# Minibinder variants against a Sphingomonas thymidylate synthase

The target was a protein annotated as thymidylate synthase from an unclassified Sphingomonas, and the sequence used may represent a single domain. Its binding site was a largely hydrophobic surface of beta strands, bordered by polar loop residues.

Target sequence: MLIHRQGEWLSAVIGSQSVMMSTETGNYLSLSRIGSRIWELIAQPISLSALCDRLMQDFDVHPDLCRTEVEAFLQALVKHQAVSLSSAAG

The binder was a 68-residue miniprotein that met this surface with two helices and the loop between them.

Starting binder: NKKKEKLRKFLLKIMQKILEKKILNFYLKYGTIDAFQQGSTDNSPAALAAPALIREIGAEVKKILALA

Structure prediction before any mutation:
């Protein structure tokens, strides 16, 4: 499964948090410290497993908890049309 | 055409800086940016002010994008 950024989004970083705004819809999202790092890491398409590996390098999180929380966050991004998911079967 | 695409990318960088400045000023005034979380219904001064700031920024962004 590949994770793609979707749409045209502005982002503002305040400390370790972020606010995103779509130039197309005006919708906005608030990002936590980990959410901000996820957004940075998906600037180019990346697999879920590679994303989790990168996050575990940056944060002290358990692998199972990391995957669960990343999946929940990605679903929120899909709901707001900031991300699309495609098959990683190549 | 490439000239219009380069202008748009330049304007997006400017709009991103505008967003950063306005959000930073909001944070300095209210001490938090948690008011921008979707689904929050608290009635703090920050939560009451956040929707208006978002609309203000969105309007400015649309005005700037019309130049491209």
């Amino acid at each position: 499964m590949l994770i793609h950024r979707q749409g045209e989004w502005l982002s503002a970083v305040i400390g370790s948090q972020s606010v995103m705004m779509s130039t197309e819809t005006g919708n906005y999202l608030s990002l936590s410290r980990i959410g901000s790092r996820i957004w940075e890491l998906i600037a180019q398409p990346i697999s879920l497993s590679a994303l989790c590996d990168r996050l575990m390098q940056d944060f002290d999180v358990h692998p199972d908890l990391c995957r669960t929380e990343v999946e929940a966050f990605l679903q929120a991004l899909v709901k707001h049309q900031a991300v699309s998911l495609s098959s990683a079967a190549g | 055409n490439k000239k219009k695409e380069k202008l748009r990318k330049f304007l997006l960088k400017i709009m991103q800086k505008i967003l950063e400045k306005k959000i930073l000023n909001f944070y300095l005034k209210y001490g938090t940016i948690d008011a921008f979380q979707q689904g929050s219904t608290d009635n703090s001064p920050a939560a009451l002010a956040a929707p208006a700031l978002i609309r203000e920024i969105g309007a400015e962004v649309k005005k700037i994008l019309a130049l491209a």

All structures and binding outcomes here were computational estimates, and none was measured. Each trial mutated the parent, meaning the best binder up to that point, and was compared with it.

## The first helix and the target strands

In trial 1, p.Gln16Thr caused a large predicted loss. Gln16, on the binder's first helix, had packed against target Ser11 and hydrogen-bonded to its backbone, whereas the variant could not be placed reliably. Threonine is shorter and beta-branched, so it may have both fallen short of the strand and suited the helix poorly.

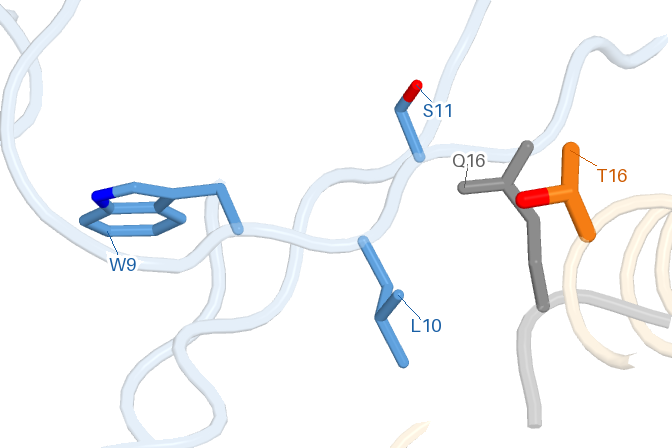
Binder p.Gln16Thr, with the old side chain in gray, the new one in orange, and target Trp9, Leu10 and Ser11 in blue. Only one of the repeated predictions is pictured each time, with dashes for its possible hydrogen bonds; the discussion ignores those that don't recur across predictions.

Trial 2, p.Leu19Phe, gave a large predicted gain. The binder's leucine had rested on target Leu10, Ser11 and Ala12. Phenylalanine kept those contacts and also reached target Val19, Met20 and Met21, suggesting that its broad ring bridged the two strands where leucine could not. This variant became the parent.

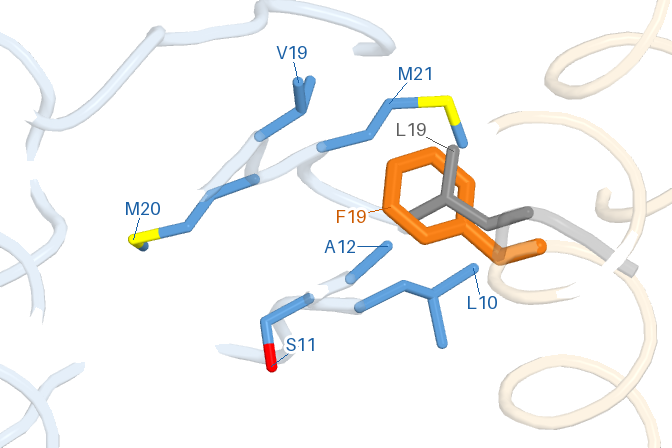
Binder p.Leu19Phe with target Leu10 to Ala12 and Val19 to Met21.

The p.Gln16Tyr mutation in trial 3 was predicted to be tolerated, with little change. Tyrosine traded the hydrogen bond to the target Ser11 backbone for one to the Trp9 backbone and lay against target Leu10 and Ser11. Elsewhere, binder Phe36 gained a backbone hydrogen bond with target Ser30. A long side chain could apparently reach this strand in more than one way, but the parent kept Gln16.

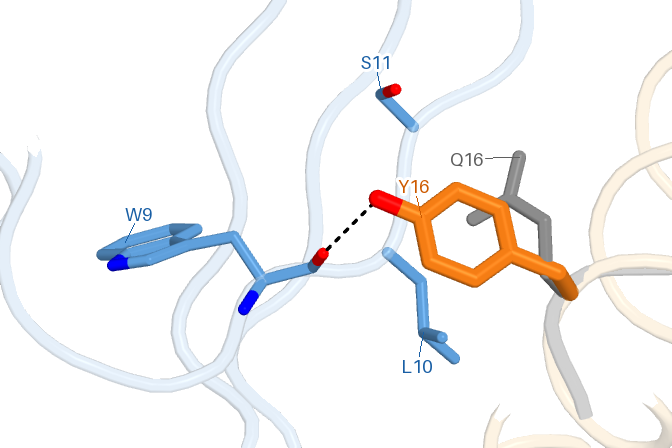
Binder p.Gln16Tyr beside target Trp9, Leu10 and Ser11.

With p.Leu12Ile/p.Phe19Ala/p.Glu20Trp in trial 4, predicted affinity was far lower. The parent's residues had touched target Glu8, the two central strands and Ala12, respectively, and no dependable complex emerged after their replacement. Removing the ring was a plausible cause, although this trial could not separate the mutations.

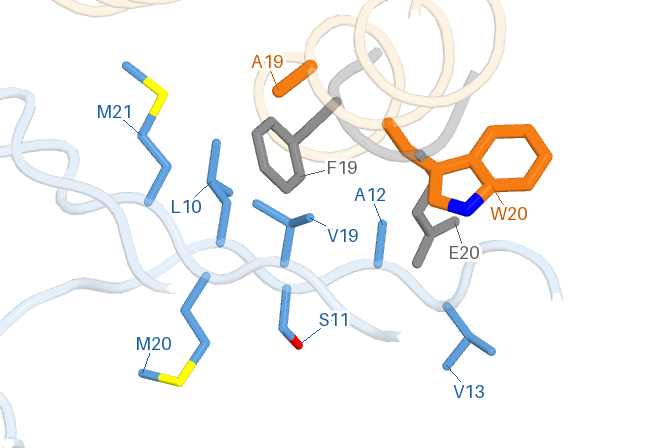
Binder p.Phe19Ala/p.Glu20Trp with target Leu10 to Val13 and Val19 to Met21.

## Across the helices and the connecting loop

Trial 5 combined p.Arg8Lys/p.Phe19Ile/p.Phe36Ile and was predicted to be severely damaging. In the parent, binder Arg8 formed a salt bridge with target Glu8, binder Phe19 spanned the strands, and Phe36 in the binder's loop covered target Val19 and Tyr28. The variant had no trustworthy binding geometry, so preserving charge and hydrophobicity was apparently not enough.

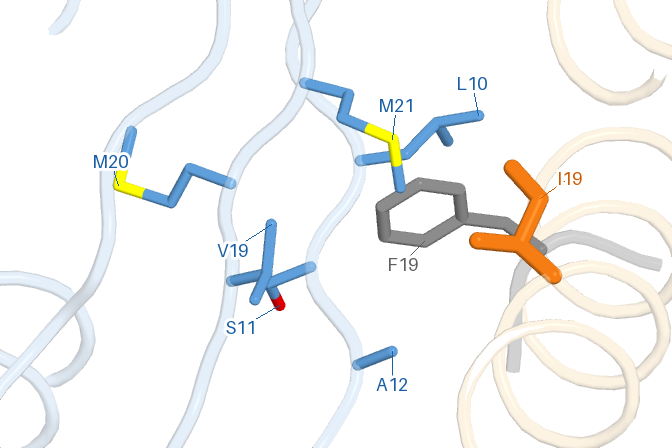
Binder p.Phe19Ile over target Leu10 to Ala12 and Val19 to Met21.

The trial 6 variant, p.Leu24Ala/p.Phe36Asn/p.Ile54Arg, was predicted to bind more weakly. Binder Ala24 scarcely reached target Ile14, where leucine had packed. Binder Asn36 and, on the second helix, Arg54 both stayed against target Tyr28 but lost target Val19 and Met21, respectively. Thinner hydrophobic coverage probably explained the combined loss.

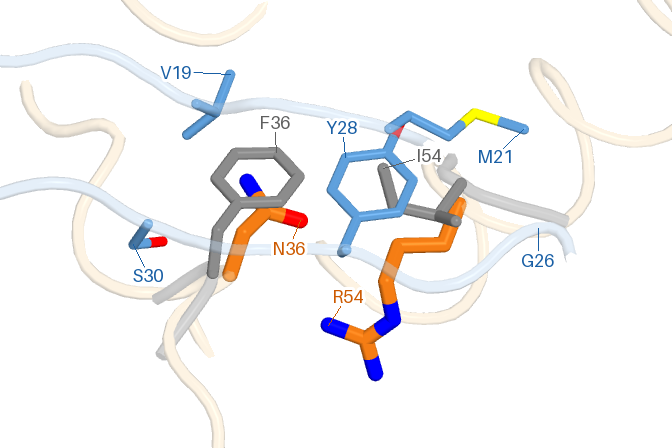
Binder p.Phe36Asn/p.Ile54Arg near target Val19, Met21 and Tyr28.

## Helix positions facing target Leu10 and Ala12

Trial 7 introduced p.Met15Leu, and predicted affinity was higher. Both side chains packed against target Leu10, so the contacts did not explain the gain. Leucine is less flexible and may have paid a smaller cost to settle there. Leu15 joined Phe19 in the new parent.

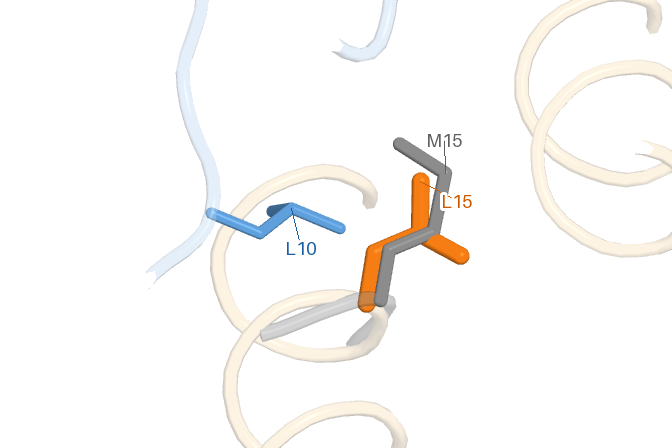
Binder p.Met15Leu next to target Leu10.

In trial 8, p.Phe19Tyr brought a large predicted loss. Phenylalanine had sat across the central strands, but the tyrosine variant could not be positioned with confidence. The only addition was a hydroxyl, which may have lacked room or a hydrogen-bond partner in this mostly nonpolar patch.

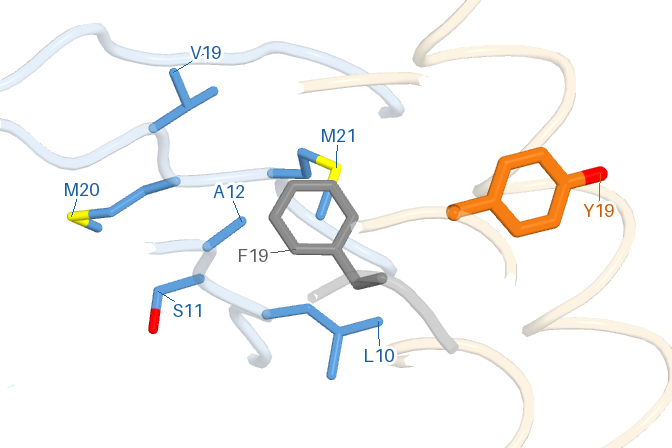
Binder p.Phe19Tyr among target Leu10 to Ala12 and Val19 to Met21.

Trial 9, p.Ile23Tyr, was predicted to bind much more weakly. Ile23 on the binder's first helix had contacted target Ala12, Ile14 and Val19. Tyrosine lost the Ala12 contact, and binder Ile33 also came away from target Val19. The bulky ring may have fitted badly and disturbed the neighboring loop.

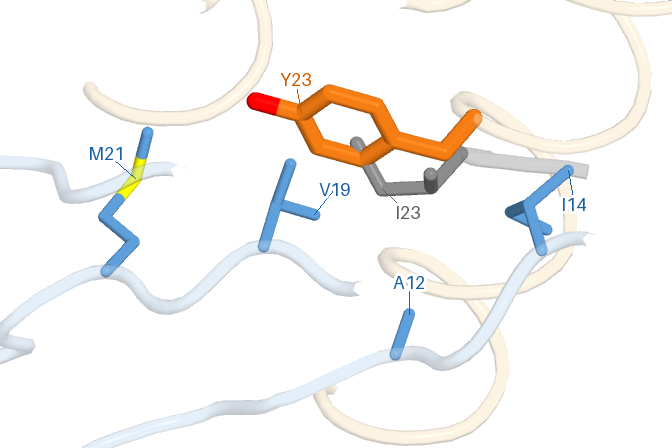
Binder p.Ile23Tyr with target Ala12, Ile14, Val19 and Met21.

## The flanks near target Thr23 and Tyr28

For p.Leu12His/p.Pro51Ser/p.Val61Tyr in trial 10, the predicted loss was large. Binder Leu12 had only grazed the target in this parent, while histidine packed against target Leu10 and hydrogen-bonded to the Trp9 backbone. Binder position 51 remained marginal to target Tyr28, and position 61 still met target Thr23. These contacts offered no clear reason for the loss, and a new hydrogen bond did not guarantee a better prediction.

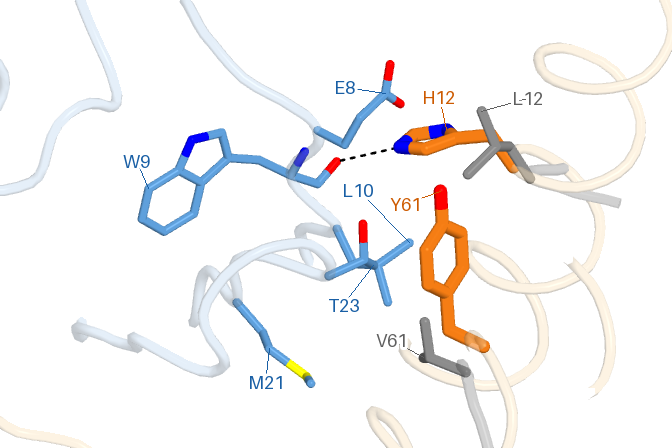
Binder p.Leu12His/p.Val61Tyr with target Glu8 to Leu10, Met21 and Thr23.

Trial 11, p.Leu15Met/p.Phe36Leu/p.Gln38Asn, lowered predicted affinity. Binder Met15 touched target Thr23 as well as Leu10, while binder Leu36 kept target Val19 but lost Tyr28. Binder Asn38 packed against and hydrogen-bonded to target Tyr28, replacing glutamine's bond to that residue's backbone, and binder Ile33 lost target Val19. Undoing the earlier gain at position 15 probably contributed, and the altered loop packing may have too.

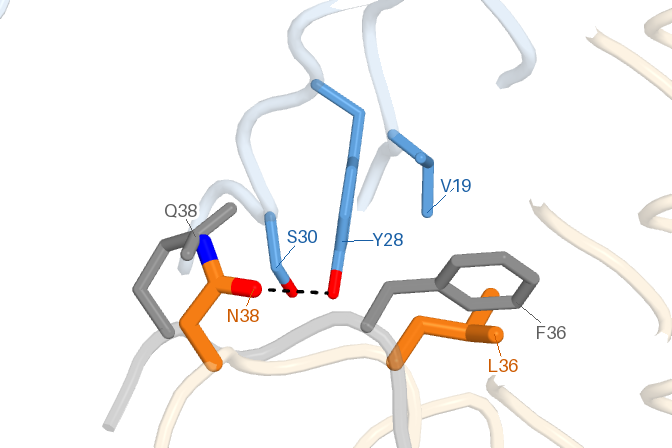
Binder p.Phe36Leu/p.Gln38Asn near target Val19, Tyr28 and Ser30.

## The middle of the strand surface

The p.Phe19Gln mutation of trial 12 was predicted to be highly damaging. With the ring gone from the central strands, no credible bound arrangement was found. A flexible polar amide was presumably a poor match for target Leu10, Val19 and Met21.

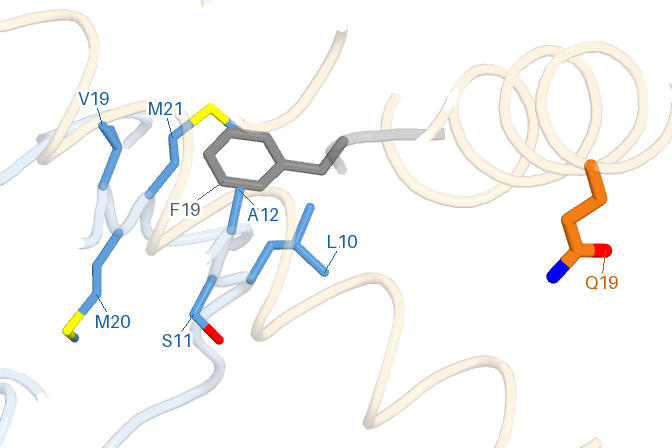
Binder p.Phe19Gln superimposed on the parent's pose, with target Leu10 to Ala12 and Val19 to Met21.

Trial 13 made p.Phe19Leu/p.Glu20Ser/p.Ile23Tyr, and predicted affinity fell steeply. All three original residues had touched target Ala12, and the variant's placement was too uncertain to assign new contacts. Binder Leu19 and Tyr23 had each fared far worse in single-mutation comparisons, so both were likely contributors, while the effect of Ser20 remained unknown.

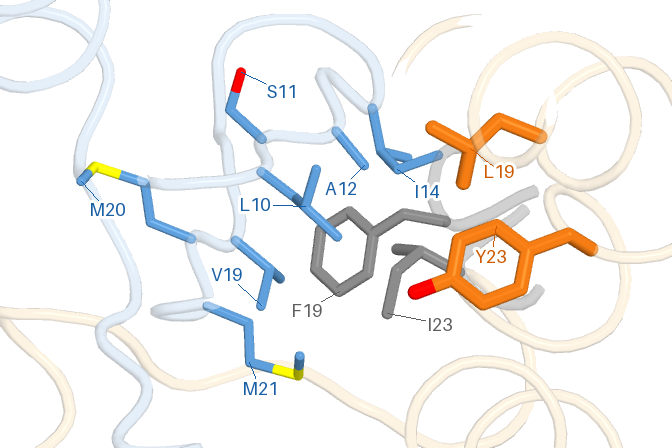
Binder p.Phe19Leu/p.Ile23Tyr superimposed on the parent's pose, with target Leu10 to Ala12, Ile14 and Val19 to Met21.

## The rim around target Ile14

In trial 14, p.Ile33Asp left predicted affinity about the same. Ile33 in the binder's loop had packed against target Ile14, Gln17, Ser18 and Val19. Aspartate instead touched target Ile14 and Gly15 and hydrogen-bonded to Ser16, including its backbone. Binder Phe26 and Phe36 gained contact with target Ile14 as binder Leu24 lost it, and binder Tyr27 reached target Gly15. Polar bonds and repacking seemed to offset the lost contacts, and the parent retained Ile33.

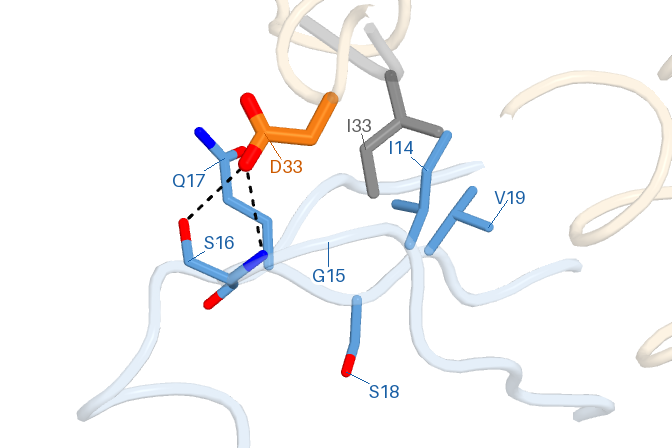
Binder p.Ile33Asp alongside target Ile14 to Val19.

Trial 15, p.Glu20Trp, was predicted to be roughly neutral. Tryptophan kept glutamate's contact with target Ala12 and added a hydrogen bond to the target Val13 backbone. Binder Gln16 and Gln38 also gained packing against target Leu10 and Tyr28, respectively. The extra contacts brought no evident benefit, and the mutation was not carried forward.

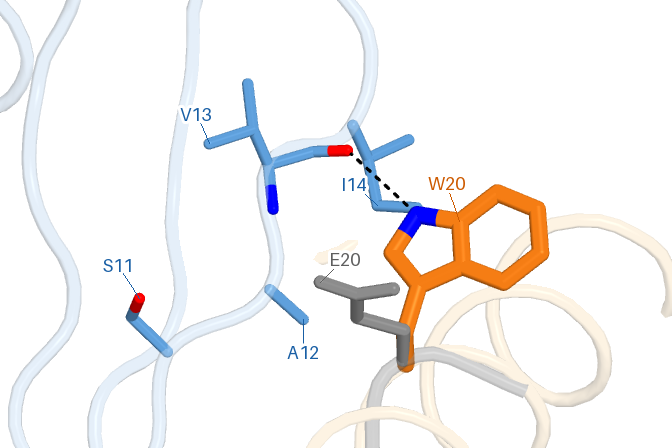
Binder p.Glu20Trp beside target Ser11 to Ile14.

## The loop and second helix over target Tyr28

With p.Phe36Ile/p.Pro51Arg/p.Ile54Met, the trial 16 variant was predicted to bind more tightly. Binder Ile36 preserved packing against target Val19 and Tyr28 and added a backbone hydrogen bond to target Ser30. Binder Met54 covered target Met21 and Tyr28 as isoleucine had, while Arg51, like proline, only brushed Tyr28. Binder Gln38 gained a hydrogen bond to target Asn27 and packing against Asn27 and Tyr28. The loop may have seated better along this strand, but no single mutation could be credited. All three were kept.

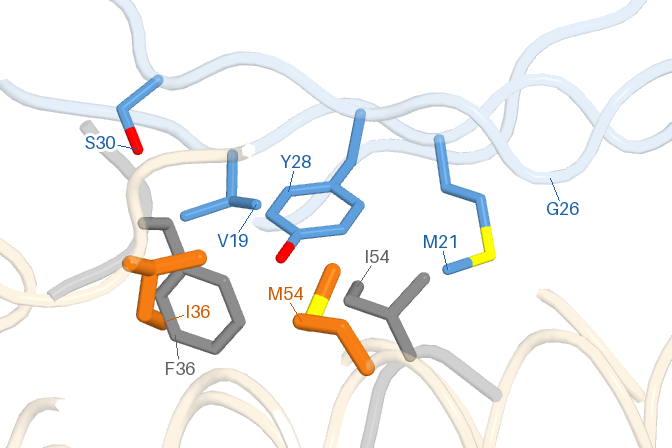
Binder p.Phe36Ile/p.Ile54Met with target Val19, Met21, Tyr28 and Ser30.

## The interface as a whole

The best design came from trial 16 and carried p.Met15Leu/p.Leu19Phe/p.Phe36Ile/p.Pro51Arg/p.Ile54Met. Its interface was confidently modelled, and its predicted affinity was far higher than that of the starting binder.

Final binder: NKKKEKLRKFLLKILQKIFEKKILNFYLKYGTIDAIQQGSTDNSPAALAARALMREIGAEVKKILALA

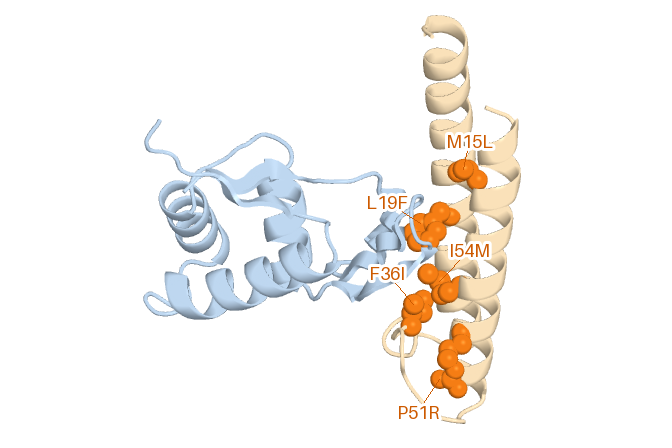
The final complex, with the target in pale blue, the binder in pale orange, and side chains that differ from the start as orange spheres.

Above all, the predictions favored phenylalanine at binder position 19, spanning the target strands that carry Leu10 and Met21. Around it, they preferred leucine to methionine at position 15 and isoleucine to tyrosine at position 23. Position 16 accepted glutamine or tyrosine, each hydrogen-bonding to the target backbone, and the rim tolerated tryptophan at 20 or aspartate at 33.

On the less direct evidence of combined mutations, the predictions also favored hydrophobic residues at binder positions 36 and 54 that together covered target Val19, Met21 and Tyr28, with binder Gln38 bonding to the adjacent strand. They argued against smaller or more polar side chains at binder position 19, even tyrosine, as well as threonine at 16, tyrosine at 23, and combinations that stripped hydrophobic cover from the strands.